A nanobody against a BrnT family toxin

The starting design was a 123-residue nanobody (VHH), modelled against a BrnT family toxin from Oxalobacteraceae and held to it mainly by CDR1 and CDR2. The target sequence may represent just one domain of the protein.

Target: MQITFDPEKDKLNRRKHGVSLSRAMDFEWEHAVTWLDQRFEYGESRVCALGMIGVRLHFMAFVEKRGVLRIISLRKANVNEERRYAETT

Starting design: QVQLQESGGGLVQAGGSLRLSCAASGQTFSLNRMGWFRQAPGKEREFVALIITYVGKAYYADSVQGRFTISRDNAETTVYLQMNSLKPEDTAVYYCAATTGGWPRDESRVTYWGQGTQVTVSS

Predicted structure:
């Protein structure tokens, strides 16, 4: 599995959320919850995930193609997402 | 609801290879993980392998690491288990498993089971 991201989006993500997109390399996939973003986006399907980075639950949005993940956003999970994760796991 | 159907089981000599398939049908977009468990006669059903839907990251039981490979098709409706360097102790009924939630390798969290396919490895 290979991870990529746009450096300009990384700057924006750090400004908005205080998290570098590079932290996606530390995302714990074994216990992660994933789902498709059902909104219309012609040309690509967006995947969402909730999973741990260290001791904190994070939300990640990305596009997957041929084992390469292009990270769109990464942030600490909110209360509703923590509830969803607990109910699913 | 999701239905799982395994295929590809059979008899093979030790050192040989076999490829299992699991086709999922129905509301497959809700699946988070797919994988394989196995149950040998007189033993508890045990985890073999899983793959995380939409990501393709795979995890294996220690006993099969390096010998078995789990994979998926692009539509994520069929999962495969390539079994190489088979040993008599790999003899078991192999079950396809799927979950709508996270899966910590614990069968109690499995949402859907296949009916199983027999794999027999002779010495």
């Amino acid at each position: 599995m290979q991870i990529t991201f746009d450096p300009e989006k990384d700057k924006l993500n750090r400004r908005k959320h205080g998290v570098s997109l590079s932290r996606a390399m530390d995302f714990e996939w074994e216990h992660a919850v994933t789902w498709l973003d059902q909104r219309f986006e012609y040309g690509e399907s967006r995947v969402c995930a909730l999973g741990m980075i260290g001791v904190r639950l994070h939300f990640m949005a990305f596009v997957e193609k041929r084992g390469v993940l292009r990270i769109i956003s990464l942030r600490k999970a909110n209360v509703n997402e923590e509830r969803r994760y607990a109910e699913t796991t | 609801q999701v239905q799982l159907q395994e295929s590809g089981g059979g008899l093979v000599q030790a050192g040989g290879s076999l490829r299992l398939s699991c086709a999922a049908s129905g509301q497959t977009f809700s699946l988070n993980r797919m994988g394989w468990f196995r149950q040998a006669p007189g033993k508890e059903r045990e985890f073999v392998a899983l793959i995380i839907t939409y990501v393709g990251k795979a995890y294996y039981a220690d006993s099969v690491q390096g010998r078995f490979t789990i994979s998926r098709d692009n539509a994520e409706t069929t999962v495969y288990l390539q079994m190489n360097s088979l040993k008599p102790e790999d003899t078991a009924v192999y079950y396809c498993a799927a979950t709508t939630g996270g899966w910590p390798r614990d069968e109690s969290r499995v949402t859907y089971w296949g009916q199983g396919t027999q794999v027999t490895v002779s010495s």

Residues are numbered sequentially along each chain, not by an antibody scheme. All structures were predictions, and the outcomes were computed from their interfaces rather than measured.

In CDR1, N32 hydrogen-bonded to T34 on a target strand, and R33 to the backbone of target W29, E30 and A32. In CDR2, I52, V55, K57 and Y59 gathered around target W29, with Y59 also holding target E30. The backbone of binder T53 bonded to target T34, and binder Y54 lay against target W35, L36 and V47. At the edges, framework R72 formed a salt bridge with target E64, while in CDR3, R105 paired with target E30 and R109 bonded to the backbone of target T89.

1. R to I at position 33 and Y to L at position 54 were together predicted to be harmless, and the starting design stayed. Isoleucine could not make arginine's hydrogen bonds to the target backbone and found no steady contact. Binder L54 kept the packing on target W35, L36 and V47 and added T34, while binder V55 reached target L69. The extra packing may have offset the lost bonds.

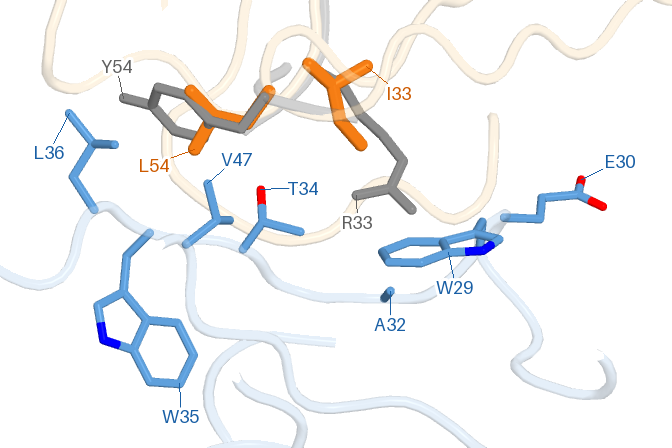
R to I at 33 and Y to L at 54 beside target W29, E30, T34 and L36, with old side chains gray, new ones orange and target residues blue. These views use one predicted model apiece and draw its polar contacts as dashes; the discussion ignores those that don't recur across predictions.

2. T to N at position 53 with Y to E at position 59 brought a large predicted loss. The variant had no reliable placement on the target. Binder Y59 had rested on target W29 and E30, so a glutamate there plausibly exchanged ring packing for repulsion by E30, though the other mutation may have contributed.

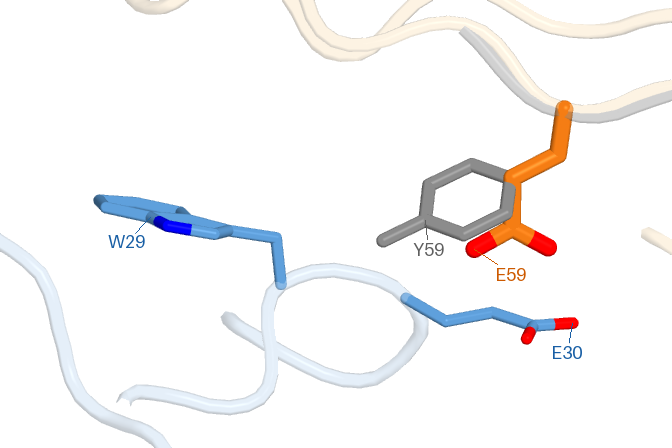
Y to E at 59, laid onto the earlier pose, with target W29 and E30.

3. N to Y at position 32 and Y to H at position 54 left the ranking about level, so the starting design was kept. Binder Y32 gave up the hydrogen bonds to target T34, and binder H54 touched target L36 and V47 but no longer W35. The contacts did not explain why these losses were tolerated.

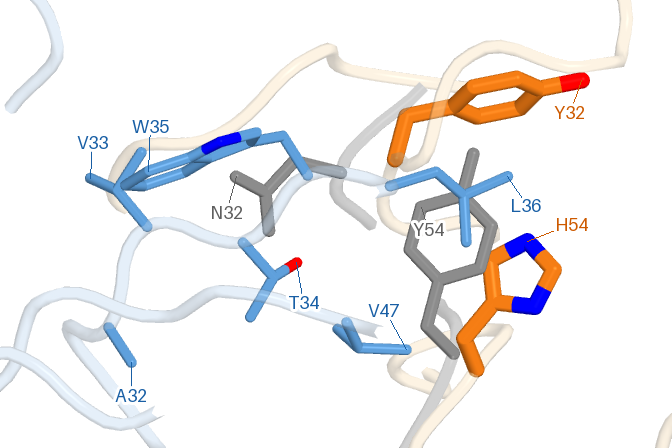
N to Y at 32 and Y to H at 54 near target T34, W35, L36 and V47.

4. With R to H at position 33 and Y to N at position 54, the variant ranked higher and became the best design so far. Binder H33 retained only the bond to the backbone of target E30. Binder N54 traded hydrophobic packing for hydrogen bonds to the backbone and side chain of target T34, and binder N32 gained a bond to target A32. Closer polar pairing along this stretch may have helped, but neither mutation was isolated.

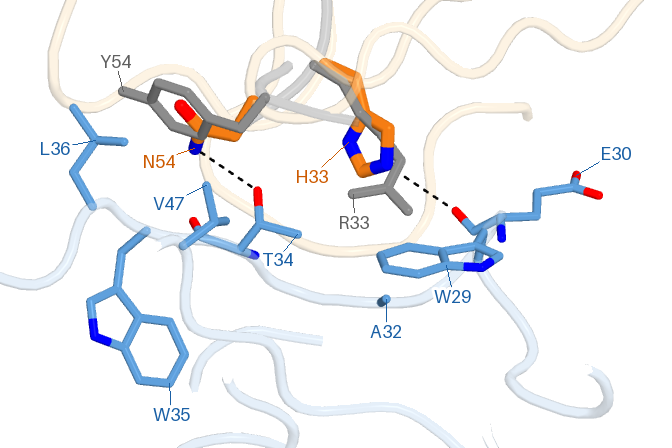
R to H at 33 and Y to N at 54 with target E30, A32, T34 and L36.

5. Y to L at position 59 and G to S at position 102 were predicted to be very harmful. Binder L59 still touched target E30 but lost the bond to its backbone and the contact with W29. In CDR3, where glycine had only grazed the target, S102 pressed on target T89. Binder N32 also lost its bonds to target A32 and T34, suggesting that the disturbance spread to CDR1.

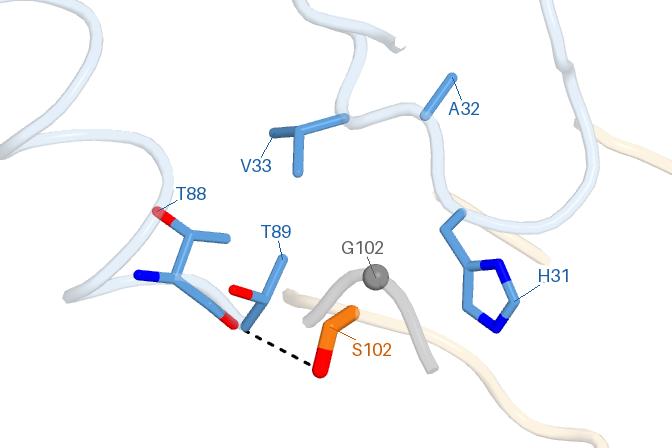
G to S at 102 among target H31, A32, V33, T88 and T89.

6. A large predicted loss followed Y to P at position 59 and G to L at position 102. No dependable complex emerged. Proline lacked tyrosine's ring and hydroxyl for holding target W29 and E30, and leucine added bulk where glycine had lain near target H31, V33 and T89. Either could have been responsible.

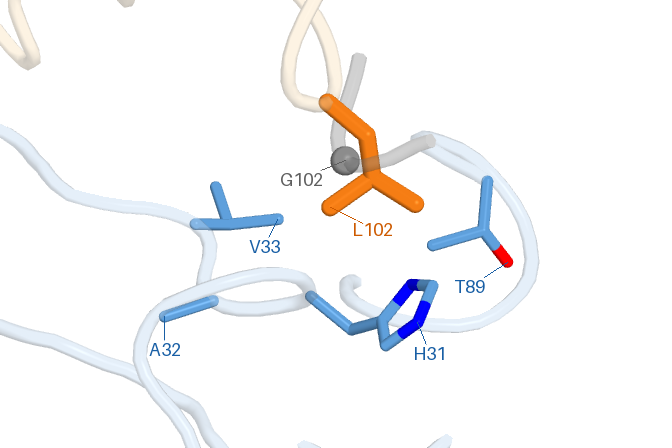
G to L at 102 with target H31, A32, V33 and T89.

7. The variant carrying G to D at position 102 and R to E at position 109 ranked far lower. Its position on the target was uncertain. Aspartate may have been hard to accommodate in the space beside glycine, and glutamate could not donate the hydrogen bond that binder R109 had made to the backbone of target T89.

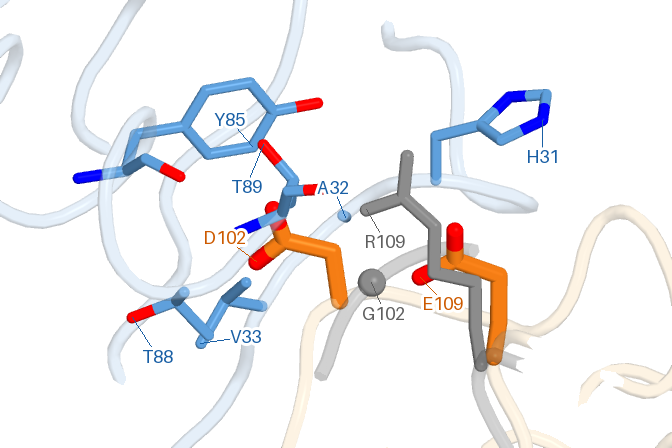
G to D at 102 and R to E at 109, laid onto the earlier pose, near target H31, Y85, T88 and T89.

8. I to L at position 52 together with Y to R at position 59 was predicted to be strongly harmful. Both original residues had packed on target W29, and without them the binder found no convincing seat. Arginine might have paired with target E30, but that possibility did not sustain this variant.

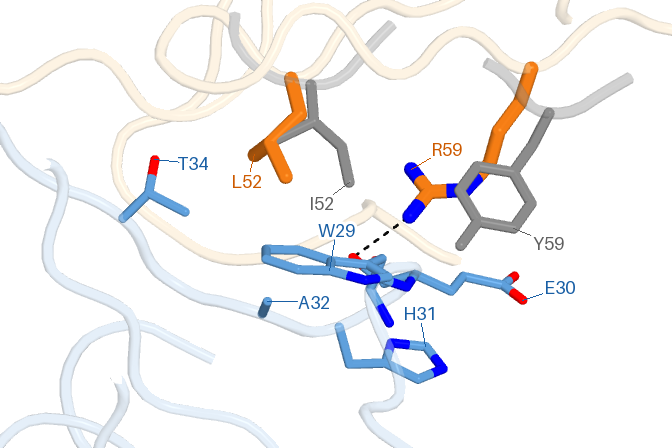
I to L at 52 and Y to R at 59 around target W29 and E30.

9. N to L at position 32 and P to H at position 104 produced a large predicted loss. The binding arrangement could not be modelled with confidence. Leucine removed the amide that had bonded to target A32 and T34, while histidine replaced a proline that had rested on target E30 and perhaps stiffened CDR3. Since tyrosine had been tolerated at 32 in variant 3, losing the amide was probably not the whole cause.

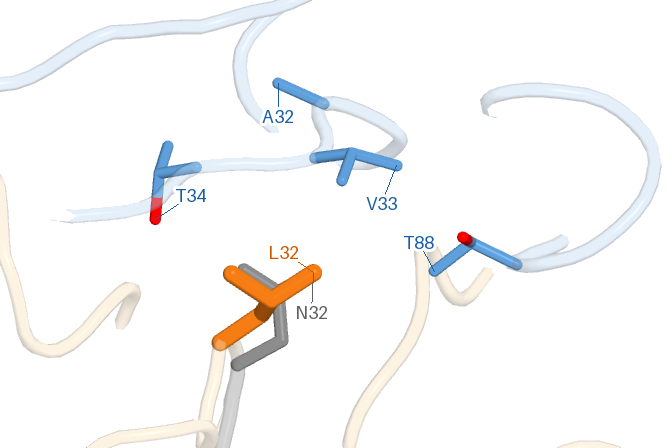
N to L at 32 beside target A32, V33 and T34.

10. Combining Y to R at position 59 with G to N at position 102 sent the design far down the ranking. Again no trustworthy placement resulted. The variant gave up the tyrosine on target W29 and E30 and added a side chain near target V33 and T88, so the two effects could not be separated.

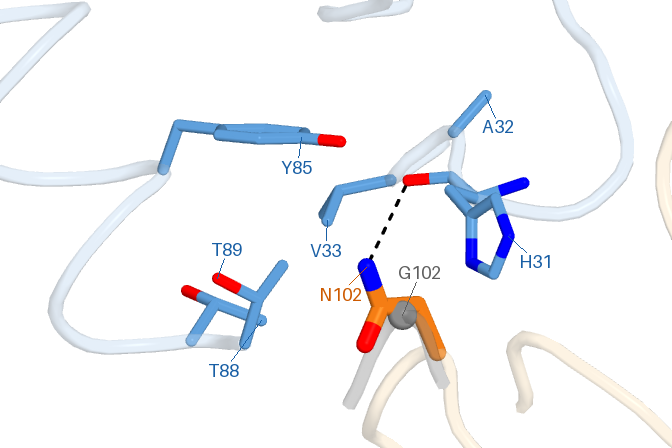
G to N at 102 among target H31, V33, Y85, T88 and T89.

11. N to F at position 54 and R to N at position 109 gave a predicted gain, and both were carried forward. Binder F54 gave up asparagine's hydrogen bonds and spread over target T34, W35, L36 and V47, a largely nonpolar patch suited to a phenyl ring. Binder N109 scarcely reached target T89, so the former bond there appeared dispensable. Binder H33 switched its backbone partner from target E30 to A32 and packed on T34. The broader packing was a likely, though unisolated, source of the gain.

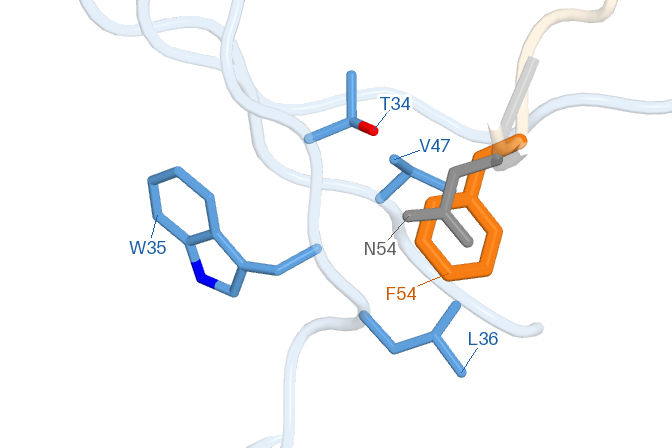
N to F at 54 with target T34, W35, L36 and V47.

12. V to R at position 55 and R to E at position 105 ranked much lower. Valine had nestled among target M1, W29, F62 and L69, a hydrophobic site ill suited to a charge. Arginine kept only W29 of these and paired with target E30. Binder E105 lost its predecessor's contacts, by then a salt bridge to target E28 and packing on H31. The binder shifted, and its N32 and H33 lost their hydrogen bonds.

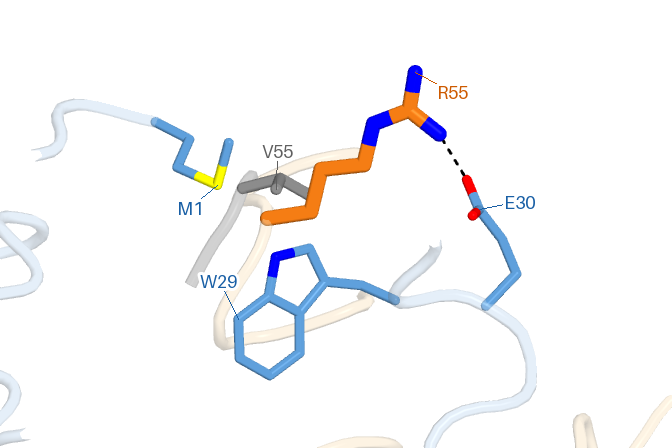
V to R at 55, with the old binder laid onto the new pose, near target M1, W29 and E30.

13. H to S at position 33 with F to Q at position 54 was predicted to do great harm. Binder S33 made no lasting contact, whereas histidine had reached target A32 and T34. Binder Q54 still touched target T34 and V47 but left W35 and L36. Unlike asparagine in variant 4, it made no hydrogen bonds in return, which may have added to the loss.

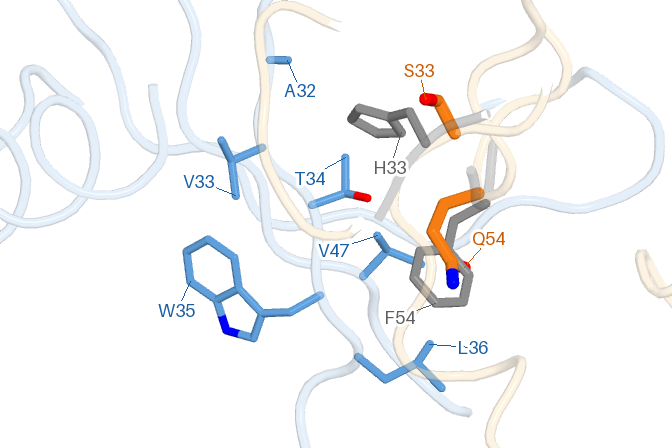
H to S at 33 and F to Q at 54 with target A32, T34, W35, L36 and V47.

14. Y to H at position 59 and R to S at position 105 led to a steep predicted loss. The model offered no secure docking position. Histidine kept a ring but may have been too short to hold target W29 and E30 as tyrosine had, and serine could not replace the salt bridge to target E28.

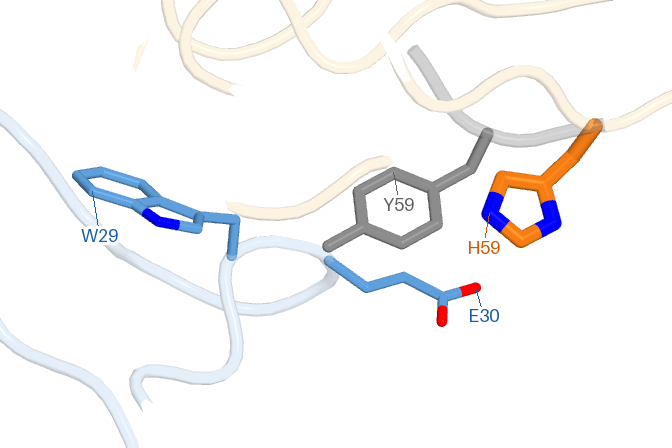
Y to H at 59 beside target W29 and E30.

15. After N to S at position 32 and H to R at position 33, the design ranked far lower. Binder S32 packed on target V33 and T34 and bonded to both the backbone and side chain of T34. Binder F29 formed a backbone pairing with target L36, and binder R33 recovered its original bonds. Binder L50 and I52 lost their packing on target E30, but the contacts did not account for so large a fall.

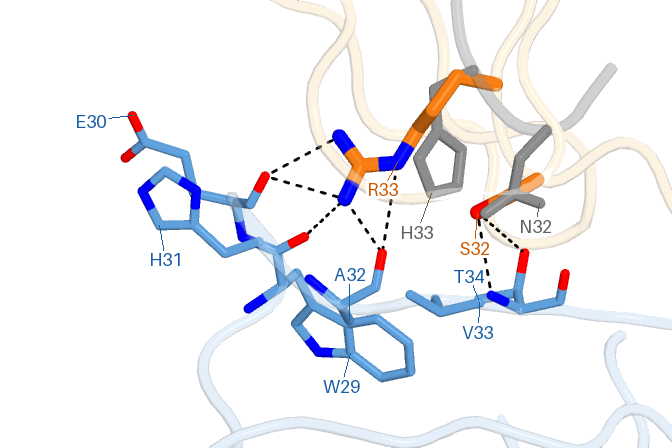
N to S at 32 and H to R at 33 along target W29 to T34.

16. V to L at position 55 and Y to M at position 59 were predicted to be severely harmful. Although both replacements were hydrophobic, no credible complex was found. Leucine may have fitted poorly among target M1, W29, F62 and L69, and methionine lacked tyrosine's hydroxyl for the backbone of target E30.

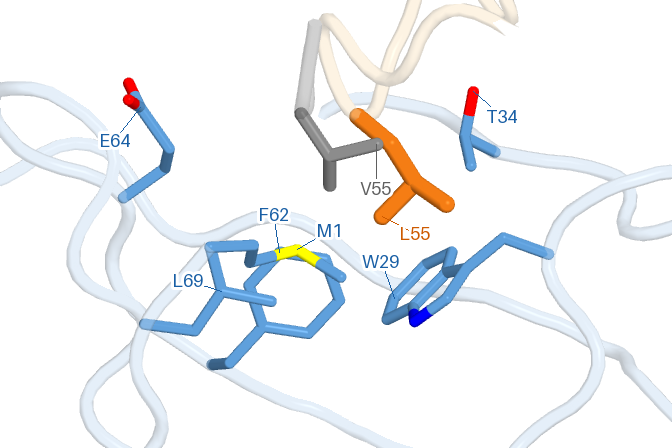
V to L at 55, laid onto the earlier pose, among target M1, W29, F62 and L69.

17. Pairing N to S at position 32 with G to L at position 102 caused a large predicted loss. Binder S32 again engaged target V33 and T34, and L102 packed on target H31, A32, V33, Y85 and T89. However, binder H33 lost its hold on target A32 and T34. The leucine may have gained its contacts by wedging into space that the interface could not spare.

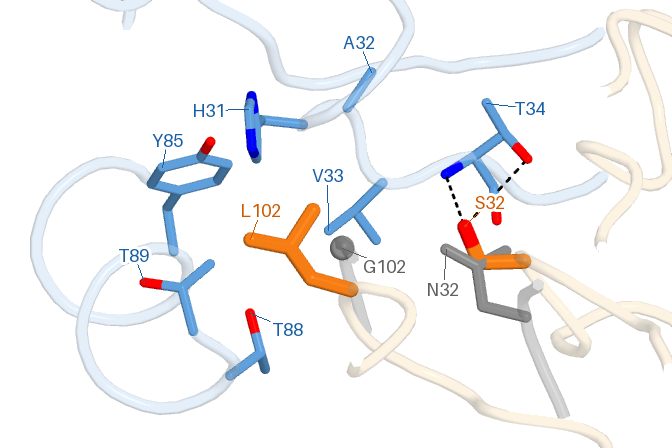
N to S at 32 and G to L at 102 with target H31, V33, T34, Y85 and T89.

18. N to S at position 32 and W to Y at position 103 were predicted to be helpful, and both were kept. Binder S32 fitted against target V33 and T34, with hydrogen bonds to A32 and T34, while binder F29 paired with the backbone of target L36 and packed on Q38. Binder Y103 exchanged a backbone bond to target H31 for packing on H31 and T89. Serine had made similar contacts in variants 15 and 17, so its value seemed to depend on the accompanying mutation.

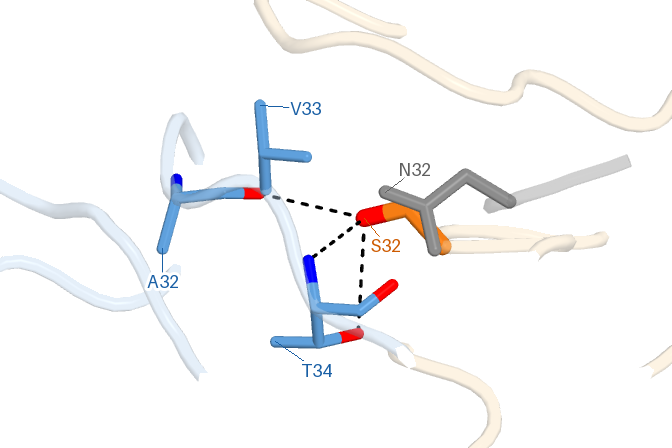
N to S at 32 with target A32, V33 and T34.

Variant 18 was the best design overall, ranking far above the start with a confidently predicted interface. It carried N to S at 32, R to H at 33, Y to F at 54, W to Y at 103 and R to N at 109.

Final design: QVQLQESGGGLVQAGGSLRLSCAASGQTFSLSHMGWFRQAPGKEREFVALIITFVGKAYYADSVQGRFTISRDNAETTVYLQMNSLKPEDTAVYYCAATTGGYPRDESNVTYWGQGTQVTVSS

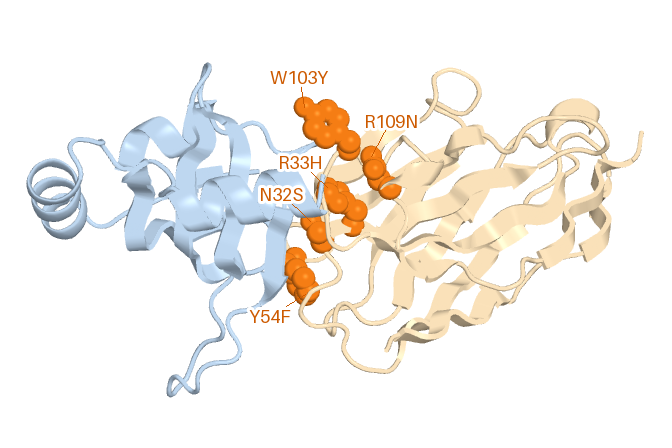
The final complex, with the target pale blue, the binder pale orange and side chains that differ from the start as orange spheres.

The predictions favored a binder that followed the target's exposed backbone from E30 to L36 with hydrogen bonds and covered the hydrophobic surfaces on either side. In CDR1, this meant a small polar serine at 32, in combination with histidine at 33 and tyrosine at 103 in CDR3. In CDR2, it meant phenylalanine at 54 over target W35, L36 and V47, although several other residues served there, and compact hydrophobic I52 and V55 against target W29. Binder R72 and R105 supplied positive charge opposite target E64 and E30.

Above all, the predictions favored keeping tyrosine at binder position 59, for packing and hydrogen bonding at target E30, and glycine at 102, whose backbone finally paired with that of target T88. Every variant that replaced either ranked far lower, as did those that replaced V55 or R105. Those replacements are the ones to avoid, with the caution that mutations always came in pairs and no single effect was established.